Mutating a nanobody against a Paenibacillus flagellar protein

The target was a flagellar protein from Paenibacillus, or possibly one domain of it. The binding site combined a loop near its N-terminus with helices and the C-terminal tail.

Target sequence: MALIHCLNCGRLMLEKPGYLCNDCLKRQQEDIKNIKAYLARNPRATLIEVQRETGVSLQTIRAMFSDPGLKK

Starting nanobody: QVQLQESGGGLVQPGGSLRLSCAASGRTFSTDAMSWFRQAPGKEREFVAVATWLTGKTFYADSVQGRFTVSRDDAKNTVYLQMNSLKPEDTAVYYCAILIRSLYTGSRLYWGQGTQVTVSS

A model of the two together, with the target as the first chain:
Amino acid sequence: MALIHCLNCGRLMLEKPGYLCNDCLKRQQEDIKNIKAYLARNPRATLIEVQRETGVSLQTIRAMFSDPGLKK
Amino acid sequence: QVQLQESGGGLVQPGGSLRLSCAASGRTFSTDAMSWFRQAPGKEREFVAVATWLTGKTFYADSVQGRFTVSRDDAKNTVYLQMNSLKPEDTAVYYCAILIRSLYTGSRLYWGQGTQVTVSS
């Protein structure tokens, strides 16, 4: 078990699967939850609308929609 | 599928320099965290460096701080590791890794195949 830097924010942390500190992991899960809830109600929403309504940064939203394995 | 290919490894004398490259395909990664890890024979893989997701700020393991520099060229979809003042203890297989965020799977870390760096007289 070695010290690494969180791949999202750079905070020093003990290495673990996922490579994110606990705060970044928690924020990611909350962002995913909020985006999914909004899209369920608004299936034609644009990325800008999702950003505006969820408060998740557009940069984060773009990254999440860019997953090449989205067919689920 | 995201695929990562490292290159630029080789044999170099102590005090020498190498620049590793990691080219990504299947995804534009300008917003993803890009990192380097290494694994020496008989040892666990260890963290080397990261260019972090939001700010692109760089962080390094203490053992390489001041000698290694991570950078990215988003137009080429490539991340680099500049290694200066190389020491025999830097001998390892070097892996790049990209943290990809997904709405459906959470974040996933994708690994390259690795490139061998050998620092020896």

Numbering runs sequentially along each chain, without an antibody scheme. All structures and binding changes came from computational prediction, and none was measured in the lab.

In the starting model, the nanobody's CDR2 lay against target L7 and N8, CDR3 reached the helical residues around target M64, and the framework touched target I4, H5 and Y19. Each round mutated the template, meaning the best design so far, and was compared with it.

Round 1 made T52L in CDR2 and L103Y in CDR3. T52 had rested on target L7 and N8, and L103 on target I32, I35, K36, M64 and F65. The variant was predicted to bind more weakly. L52 added target C9, while Y103 moved toward target Q28, T60 and A63, leaving I35, K36 and F65. The ring may have fitted leucine's site poorly, though T52L could share the blame.

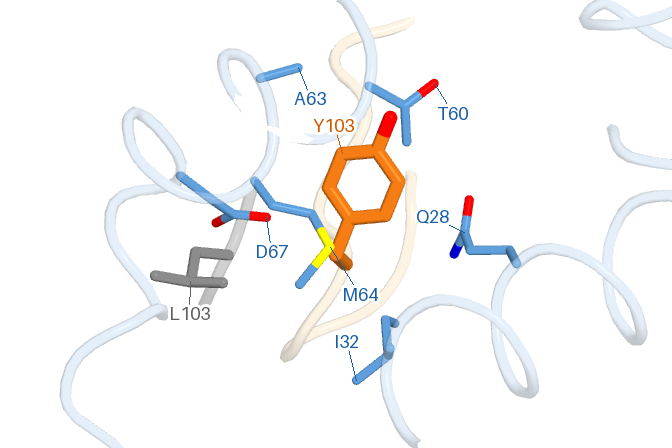
L103Y near target Q28, I32, T60, A63, M64 and D67, with the old binder laid onto the new pose, the old side chain gray, the new one orange and target residues blue. In every panel, a dashed line is a polar contact in that particular model; the discussion ignores those that don't recur across predictions.

Round 2 paired T52I with F59T, both in CDR2. T52 had touched target L7 and N8, and F59 had covered target H5 and G10. The pair came out far behind in the prediction. No reliable pose emerged, so the contacts could not explain why, although threonine offers much less packing surface than phenylalanine.

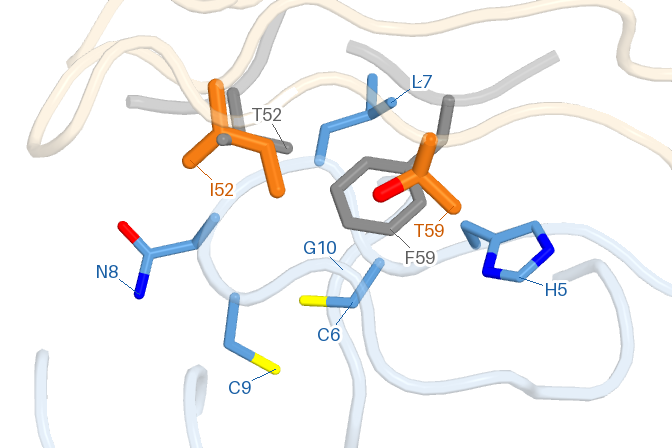
T52I and F59T with target residues H5 through G10.

Round 3 introduced L54M in CDR2 and L103M. L54 had only grazed target N8, while L103 sat in the mostly hydrophobic patch around target I35 and M64. Predicted binding was about unchanged, and the template stayed. M54 packed against target N8 and C9 and made a backbone hydrogen bond with N8. M103 kept target I35, M64 and F65 but lost I32 and K36. A gain and a loss may have cancelled, or both swaps may have been neutral.

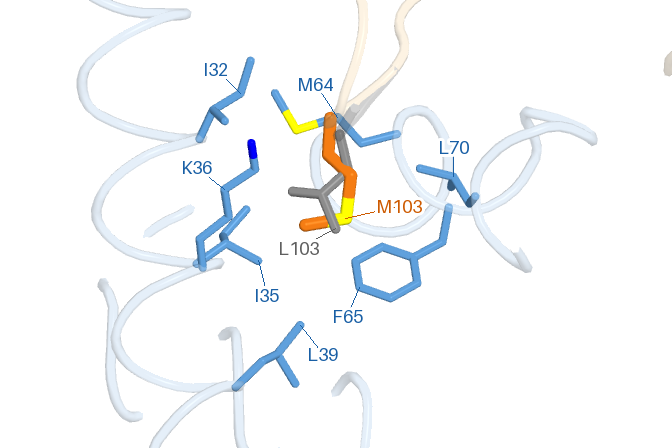
L103M among target I32, I35, K36, M64 and F65.

Round 4 combined W53G in CDR2 with Y104D in CDR3. W53 had packed on target N8, Q59 and T60, its backbone bonded to target L7, and Y104 had leaned on target L70. The variant was predicted to bind more tightly and became the template. G53 formed backbone hydrogen bonds with both target L7 and N8, nanobody L54 also bonded to the N8 backbone, and D104 still touched target L70. Removing the indole perhaps let CDR2 settle closer, but neither mutation was tested alone.

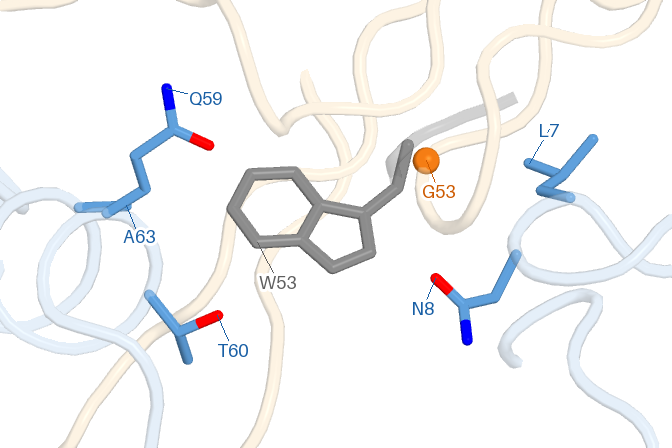
W53G beside target L7, N8, Q59, T60 and A63.

Round 5 placed I100F and G106K in CDR3. I100 had contacted target D67, and G106 had brushed target Q28, Q29 and I32. These mutations were predicted to impair binding. Neither new residue held a steady contact with the target, so the added bulk apparently bought nothing while the packing on D67 was lost.

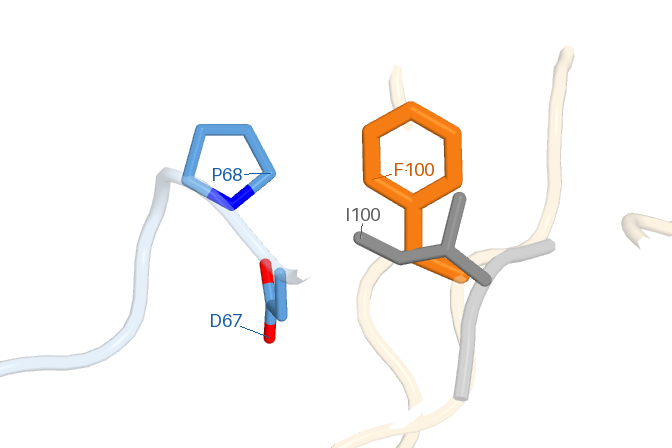
I100F near target D67 and P68.

Round 6 made G53R and, in CDR3, R101Y. G53 had bonded to target L7 and N8 through its backbone, and R101 had hydrogen-bonded to target N8 and packed on A63 and M64. The pair came out ahead in the prediction and was carried forward. R53 kept the backbone bond to target L7 and hydrogen-bonded to N8 and T60. Y101 retained a bond to target N8 while packing on L20, Q28 and M64. Both plausibly suited this mixed surface by combining a polar tip with a body able to pack.

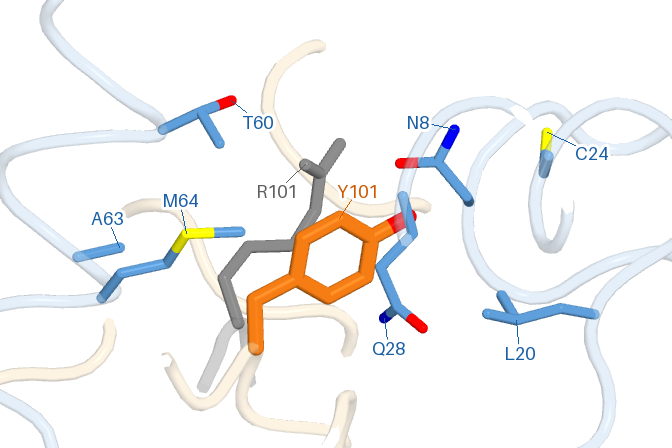
R101Y among target N8, L20, Q28, T60, A63 and M64.

Round 7 tried Y101P and D104I. Y101 had linked target N8 with L20, Q28 and M64, while D104 had touched target L70, close to the like charge of D67. The variant was predicted to bind more weakly. P101 packed on target T60, A63 and M64 without the N8 bond, and I104 touched target G69 and L70. Any relief from charge repulsion was probably outweighed by losing the tyrosine, or by lost contacts from nanobody V2 and R27 to target P68.

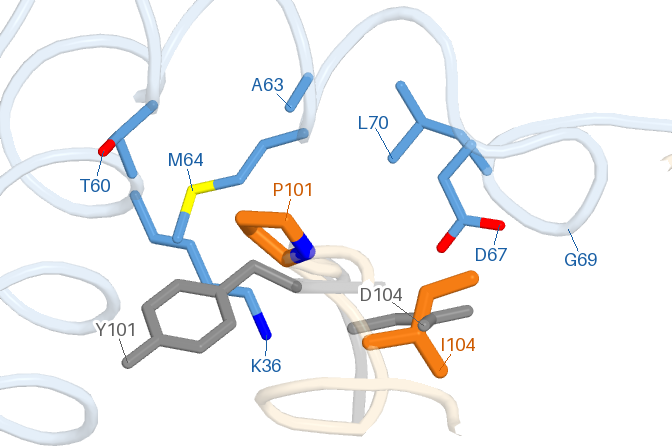
Y101P and D104I with target T60, A63, M64, D67, G69 and L70.

Round 8 combined T52I with F59L, again replacing the residues on target L7 and N8 and on target H5 and G10. Binding was predicted to be much weaker. Both replacements kept those partners, although packing on target T60, L20 and L70 was lost elsewhere. The local contacts did not explain so large a drop. Threonine's hydroxyl or phenylalanine's flat ring may have mattered.

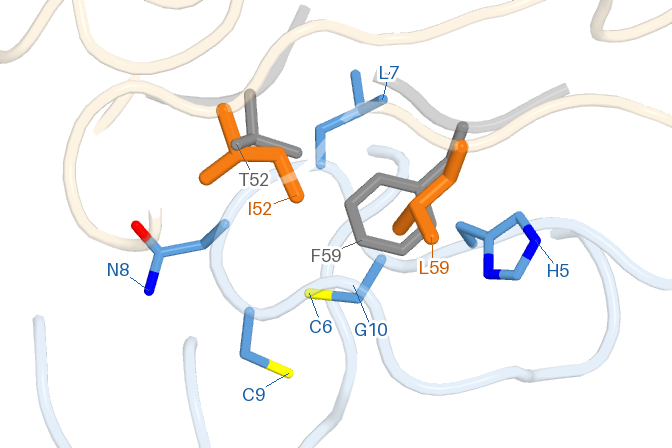
T52I and F59L against target residues H5 through G10.

Round 9 made V50L in CDR2 and F59Q. V50 had packed on target L7, and F59 on target H5 and G10. The design fell far behind in the prediction. L50 still met target L7, but the new glutamine kept only H5, and nanobody V2 and R27 lost target P68. All three replacements of F59 had now accompanied large losses, suggesting a need for its ring, though each came with a second mutation.

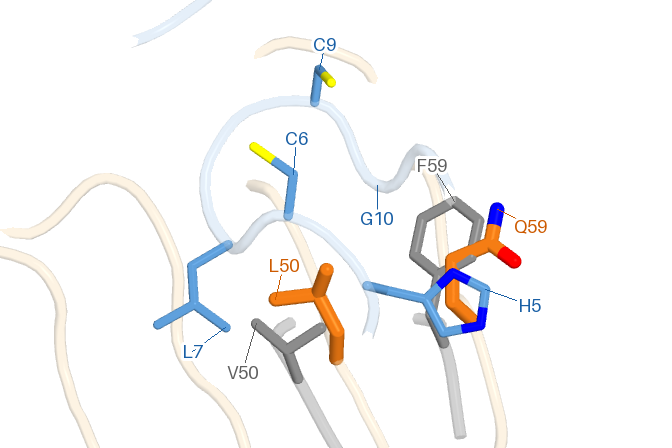
V50L and F59Q near target H5, L7, C9 and G10.

Round 10 introduced D32R in CDR1 and L109F in CDR3. D32 had made only glancing contact with target A63, and L109 had rested on target Y19. The mutations were predicted to impair binding severely. R32 gained a salt bridge to target D67 and F109 reached target L7 as well as Y19, but nanobody T52 lost packing on target N8 and Y101 on target L20. The larger side chains may have unsettled their neighbours.

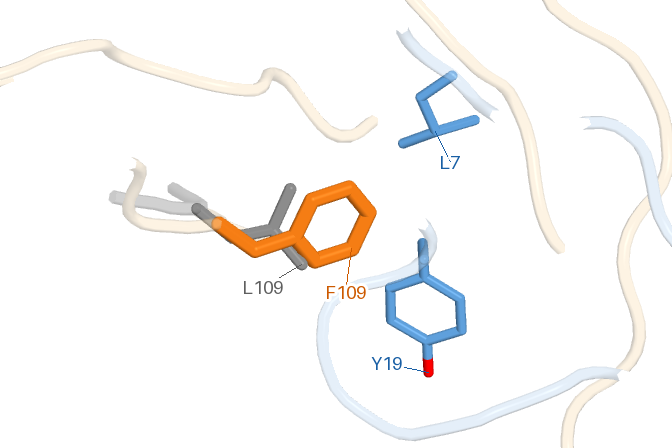
L109F beside target L7 and Y19.

Round 11 changed CDR3 with L99A and D104F. L99 had packed on target L7 and L20, and D104 on target L70. The variant was predicted to bind far more weakly. A99 scarcely reached target L7, F104 touched target K36 and L70, and nanobody Y101 shifted away from target L20 and its bond to N8. Shrinking the leucine probably left a hydrophobic gap, though D104F may have contributed.

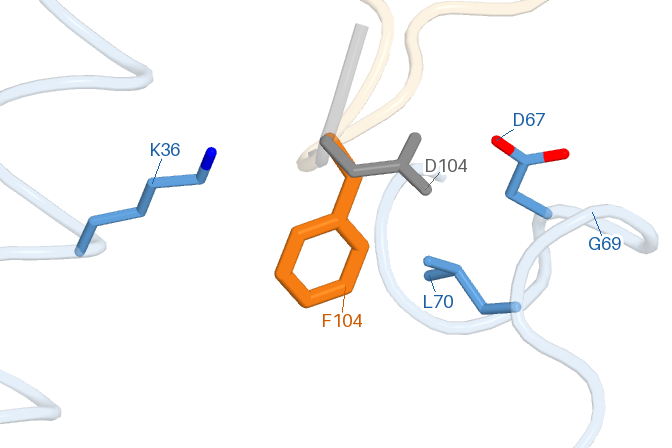
D104F with target K36, D67, G69 and L70.

Round 12 paired Y101G with S102L in CDR3. Both old residues had made hydrogen bonds, Y101 to target N8 and S102 to target D67, and Y101 had also packed on L20, Q28 and M64. This pair came out far behind in the prediction. The pose shifted, with G101 hardly touching the target and L102 lying on target A63. Losing both bonds along with the ring likely loosened the loop's hold.

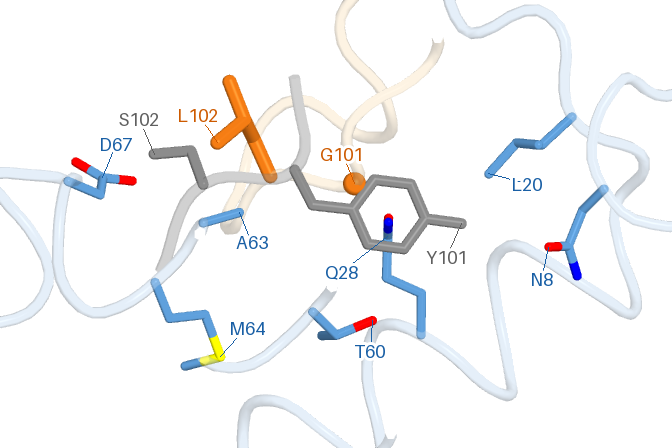
Y101G and S102L among target N8, L20, Q28, A63, M64 and D67.

Round 13 made S35L in CDR1 and G106D. S35 had skimmed target L7, and the G106 backbone had bonded to target Q28. Weaker binding was predicted. L35 packed on target L7 and Y19, while D106 kept the Q28 bond, touched target L25 and bonded to Q29. Despite these gains, nanobody R53 lost target T60, perhaps because added bulk near L7 displaced CDR2.

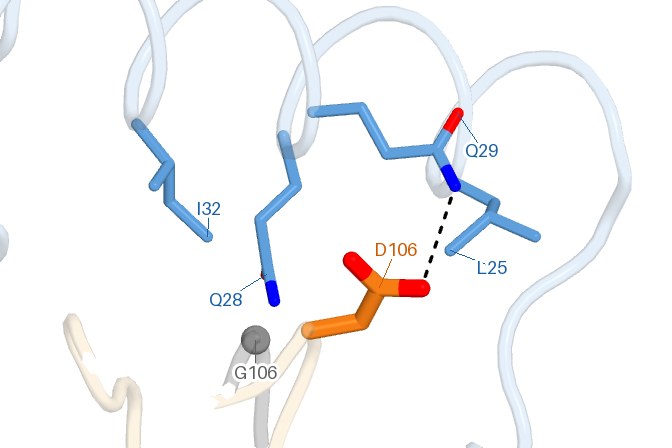
G106D beside target L25, Q28, Q29 and I32.

Round 14 brought together V50L and L103Y. V50 had touched target L7, and L103 had packed on target I35, K36, M64, F65 and L70. The variant was predicted to bind much more weakly. L50 added target H5 and Y103 reached target L39, but nanobody T52 lost target L7 and Y101 lost its bond to target N8. Each mutation had now appeared in two losing pairs, consistent with limited room at either position.

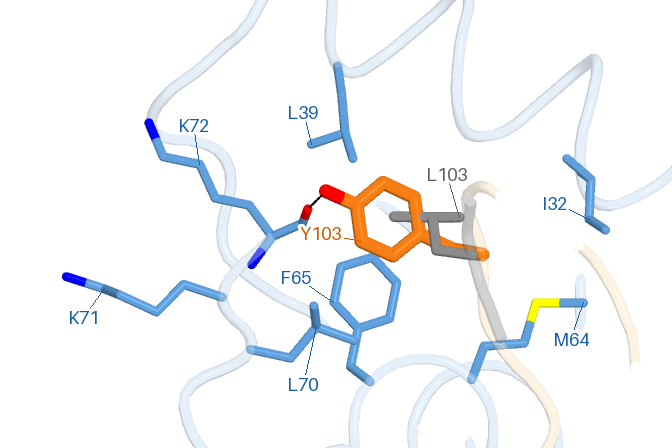
L103Y near target I32, L39, M64, F65 and L70.

Round 15 tested R27V in CDR1 with L99W. R27 had bonded to the backbone of target S66 and packed on S66 and P68, while L99 had contacted target L7 and L20. The prediction put this design far behind. V27 made no lasting contact. W99 kept leucine's partners, but nanobody Y101 lost target N8 and L20, as it had alongside L99A. Valine was probably too short, and tryptophan possibly too large.

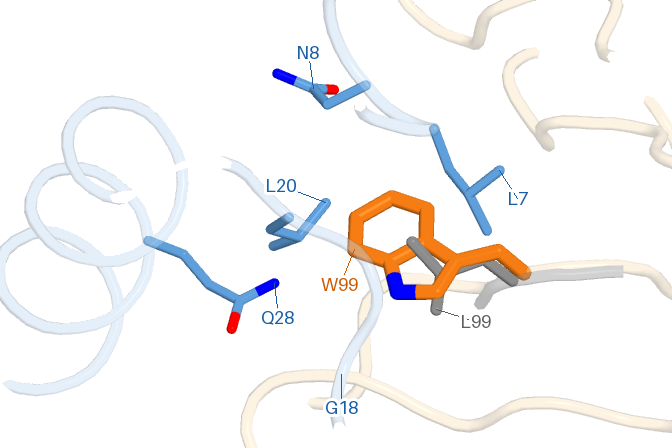
L99W among target L7, N8, G18, L20 and Q28.

Round 16 made T31D in CDR1 and G106T. In the template, T31 had lightly touched target A63, and G106 had bonded through its backbone to target Q28. The mutations were predicted to improve binding, and both entered the template. Nanobody D31 formed a salt bridge with target R62, and packed on and bonded to target Q59. T106 kept the Q28 bond and added packing on target L25. Charge pairing and a modest gain in packing could each have helped.

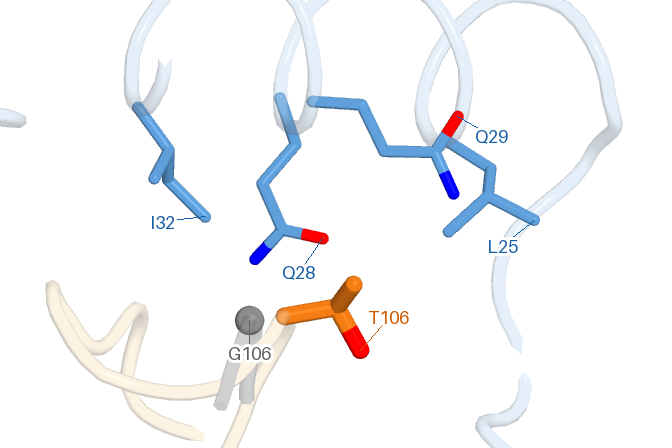
G106T beside target L25, Q28, Q29 and I32.

Round 17 combined D104N with the reversion T106G. D104 had lain on target L70 near D67, and T106 had engaged target L25 and Q28. The variant was predicted to bind more weakly. N104 only brushed target K36 and L70, and G106 lost both the L25 packing and the Q28 bond. This suggested that threonine was useful, although removing the charge at 104 might also have hurt.

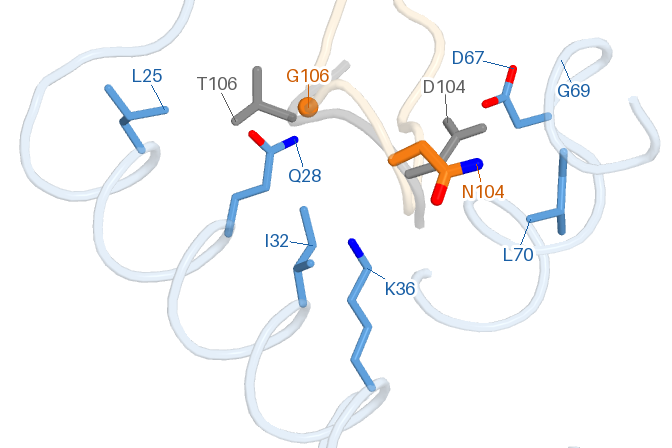
D104N and T106G with target L25, Q28, K36, D67 and L70.

Round 18 made D31G and Y101K. Nanobody D31 had engaged target Q59 and R62, and Y101 had spanned target N8, L20, Q28 and M64. The pair was predicted to impair binding greatly. G31 lost the salt bridge, K101 packed only on target Q28 and T60, and nanobody R53 lost its bonds to target N8. Two attachment points had gone together, which likely accounted for the size of the drop.

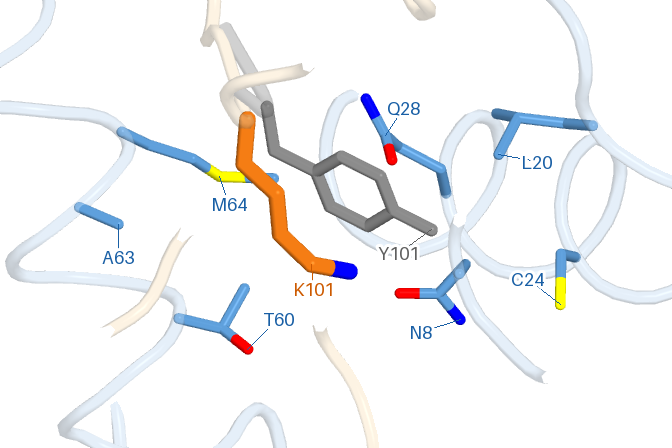
Y101K among target N8, L20, Q28, T60 and M64.

The best design came from round 16 and differed from the start by T31D, W53R, R101Y, Y104D and G106T. It had a confidently modelled interface and was predicted to bind far more tightly than the starting nanobody.

Final sequence: QVQLQESGGGLVQPGGSLRLSCAASGRTFSDDAMSWFRQAPGKEREFVAVATRLTGKTFYADSVQGRFTVSRDDAKNTVYLQMNSLKPEDTAVYYCAILIYSLDTTSRLYWGQGTQVTVSS

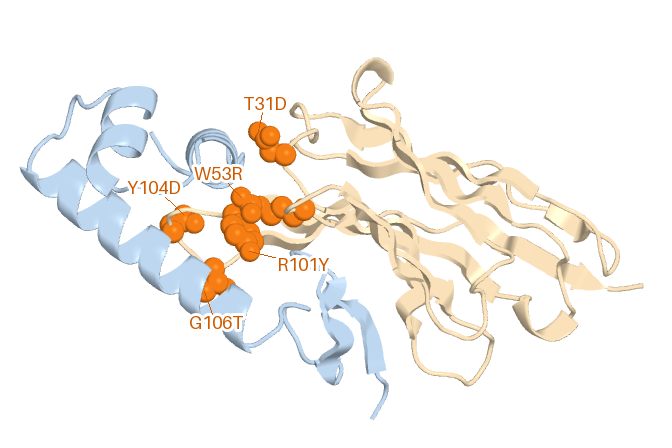
The final complex, with the target pale blue, the nanobody pale orange and the side chains that differ from the start as orange spheres.

Because mutations came in pairs, preferences at single positions remain inferences. The predictions favored a binder that surrounded target L7 with modest side chains, namely nanobody A33, V50, T52 and L99, and kept the aromatic F59 on target H5 and G10. Target N8 was best served by hydrogen bonds from nanobody R53 and Y101, with the arginine also reaching target T60 and the tyrosine ring packing on target L20, Q28 and M64. Around these, the predictions favored an acid at nanobody 31 facing target R62, a long hydrogen-bond donor at 27 for target S66, serine at 102 for target D67, an aliphatic residue at 103 against target I35 and M64, and threonine at 106 by target L25 and Q28. Aspartate at 104 stayed despite the nearby target D67, for reasons the contacts did not reveal.

The predictions disfavored adding bulk around target L7, shrinking nanobody L99, replacing F59 or Y101, and placing tyrosine at 103. New contacts, even a salt bridge, were no guarantee of better predicted binding when established ones were lost elsewhere.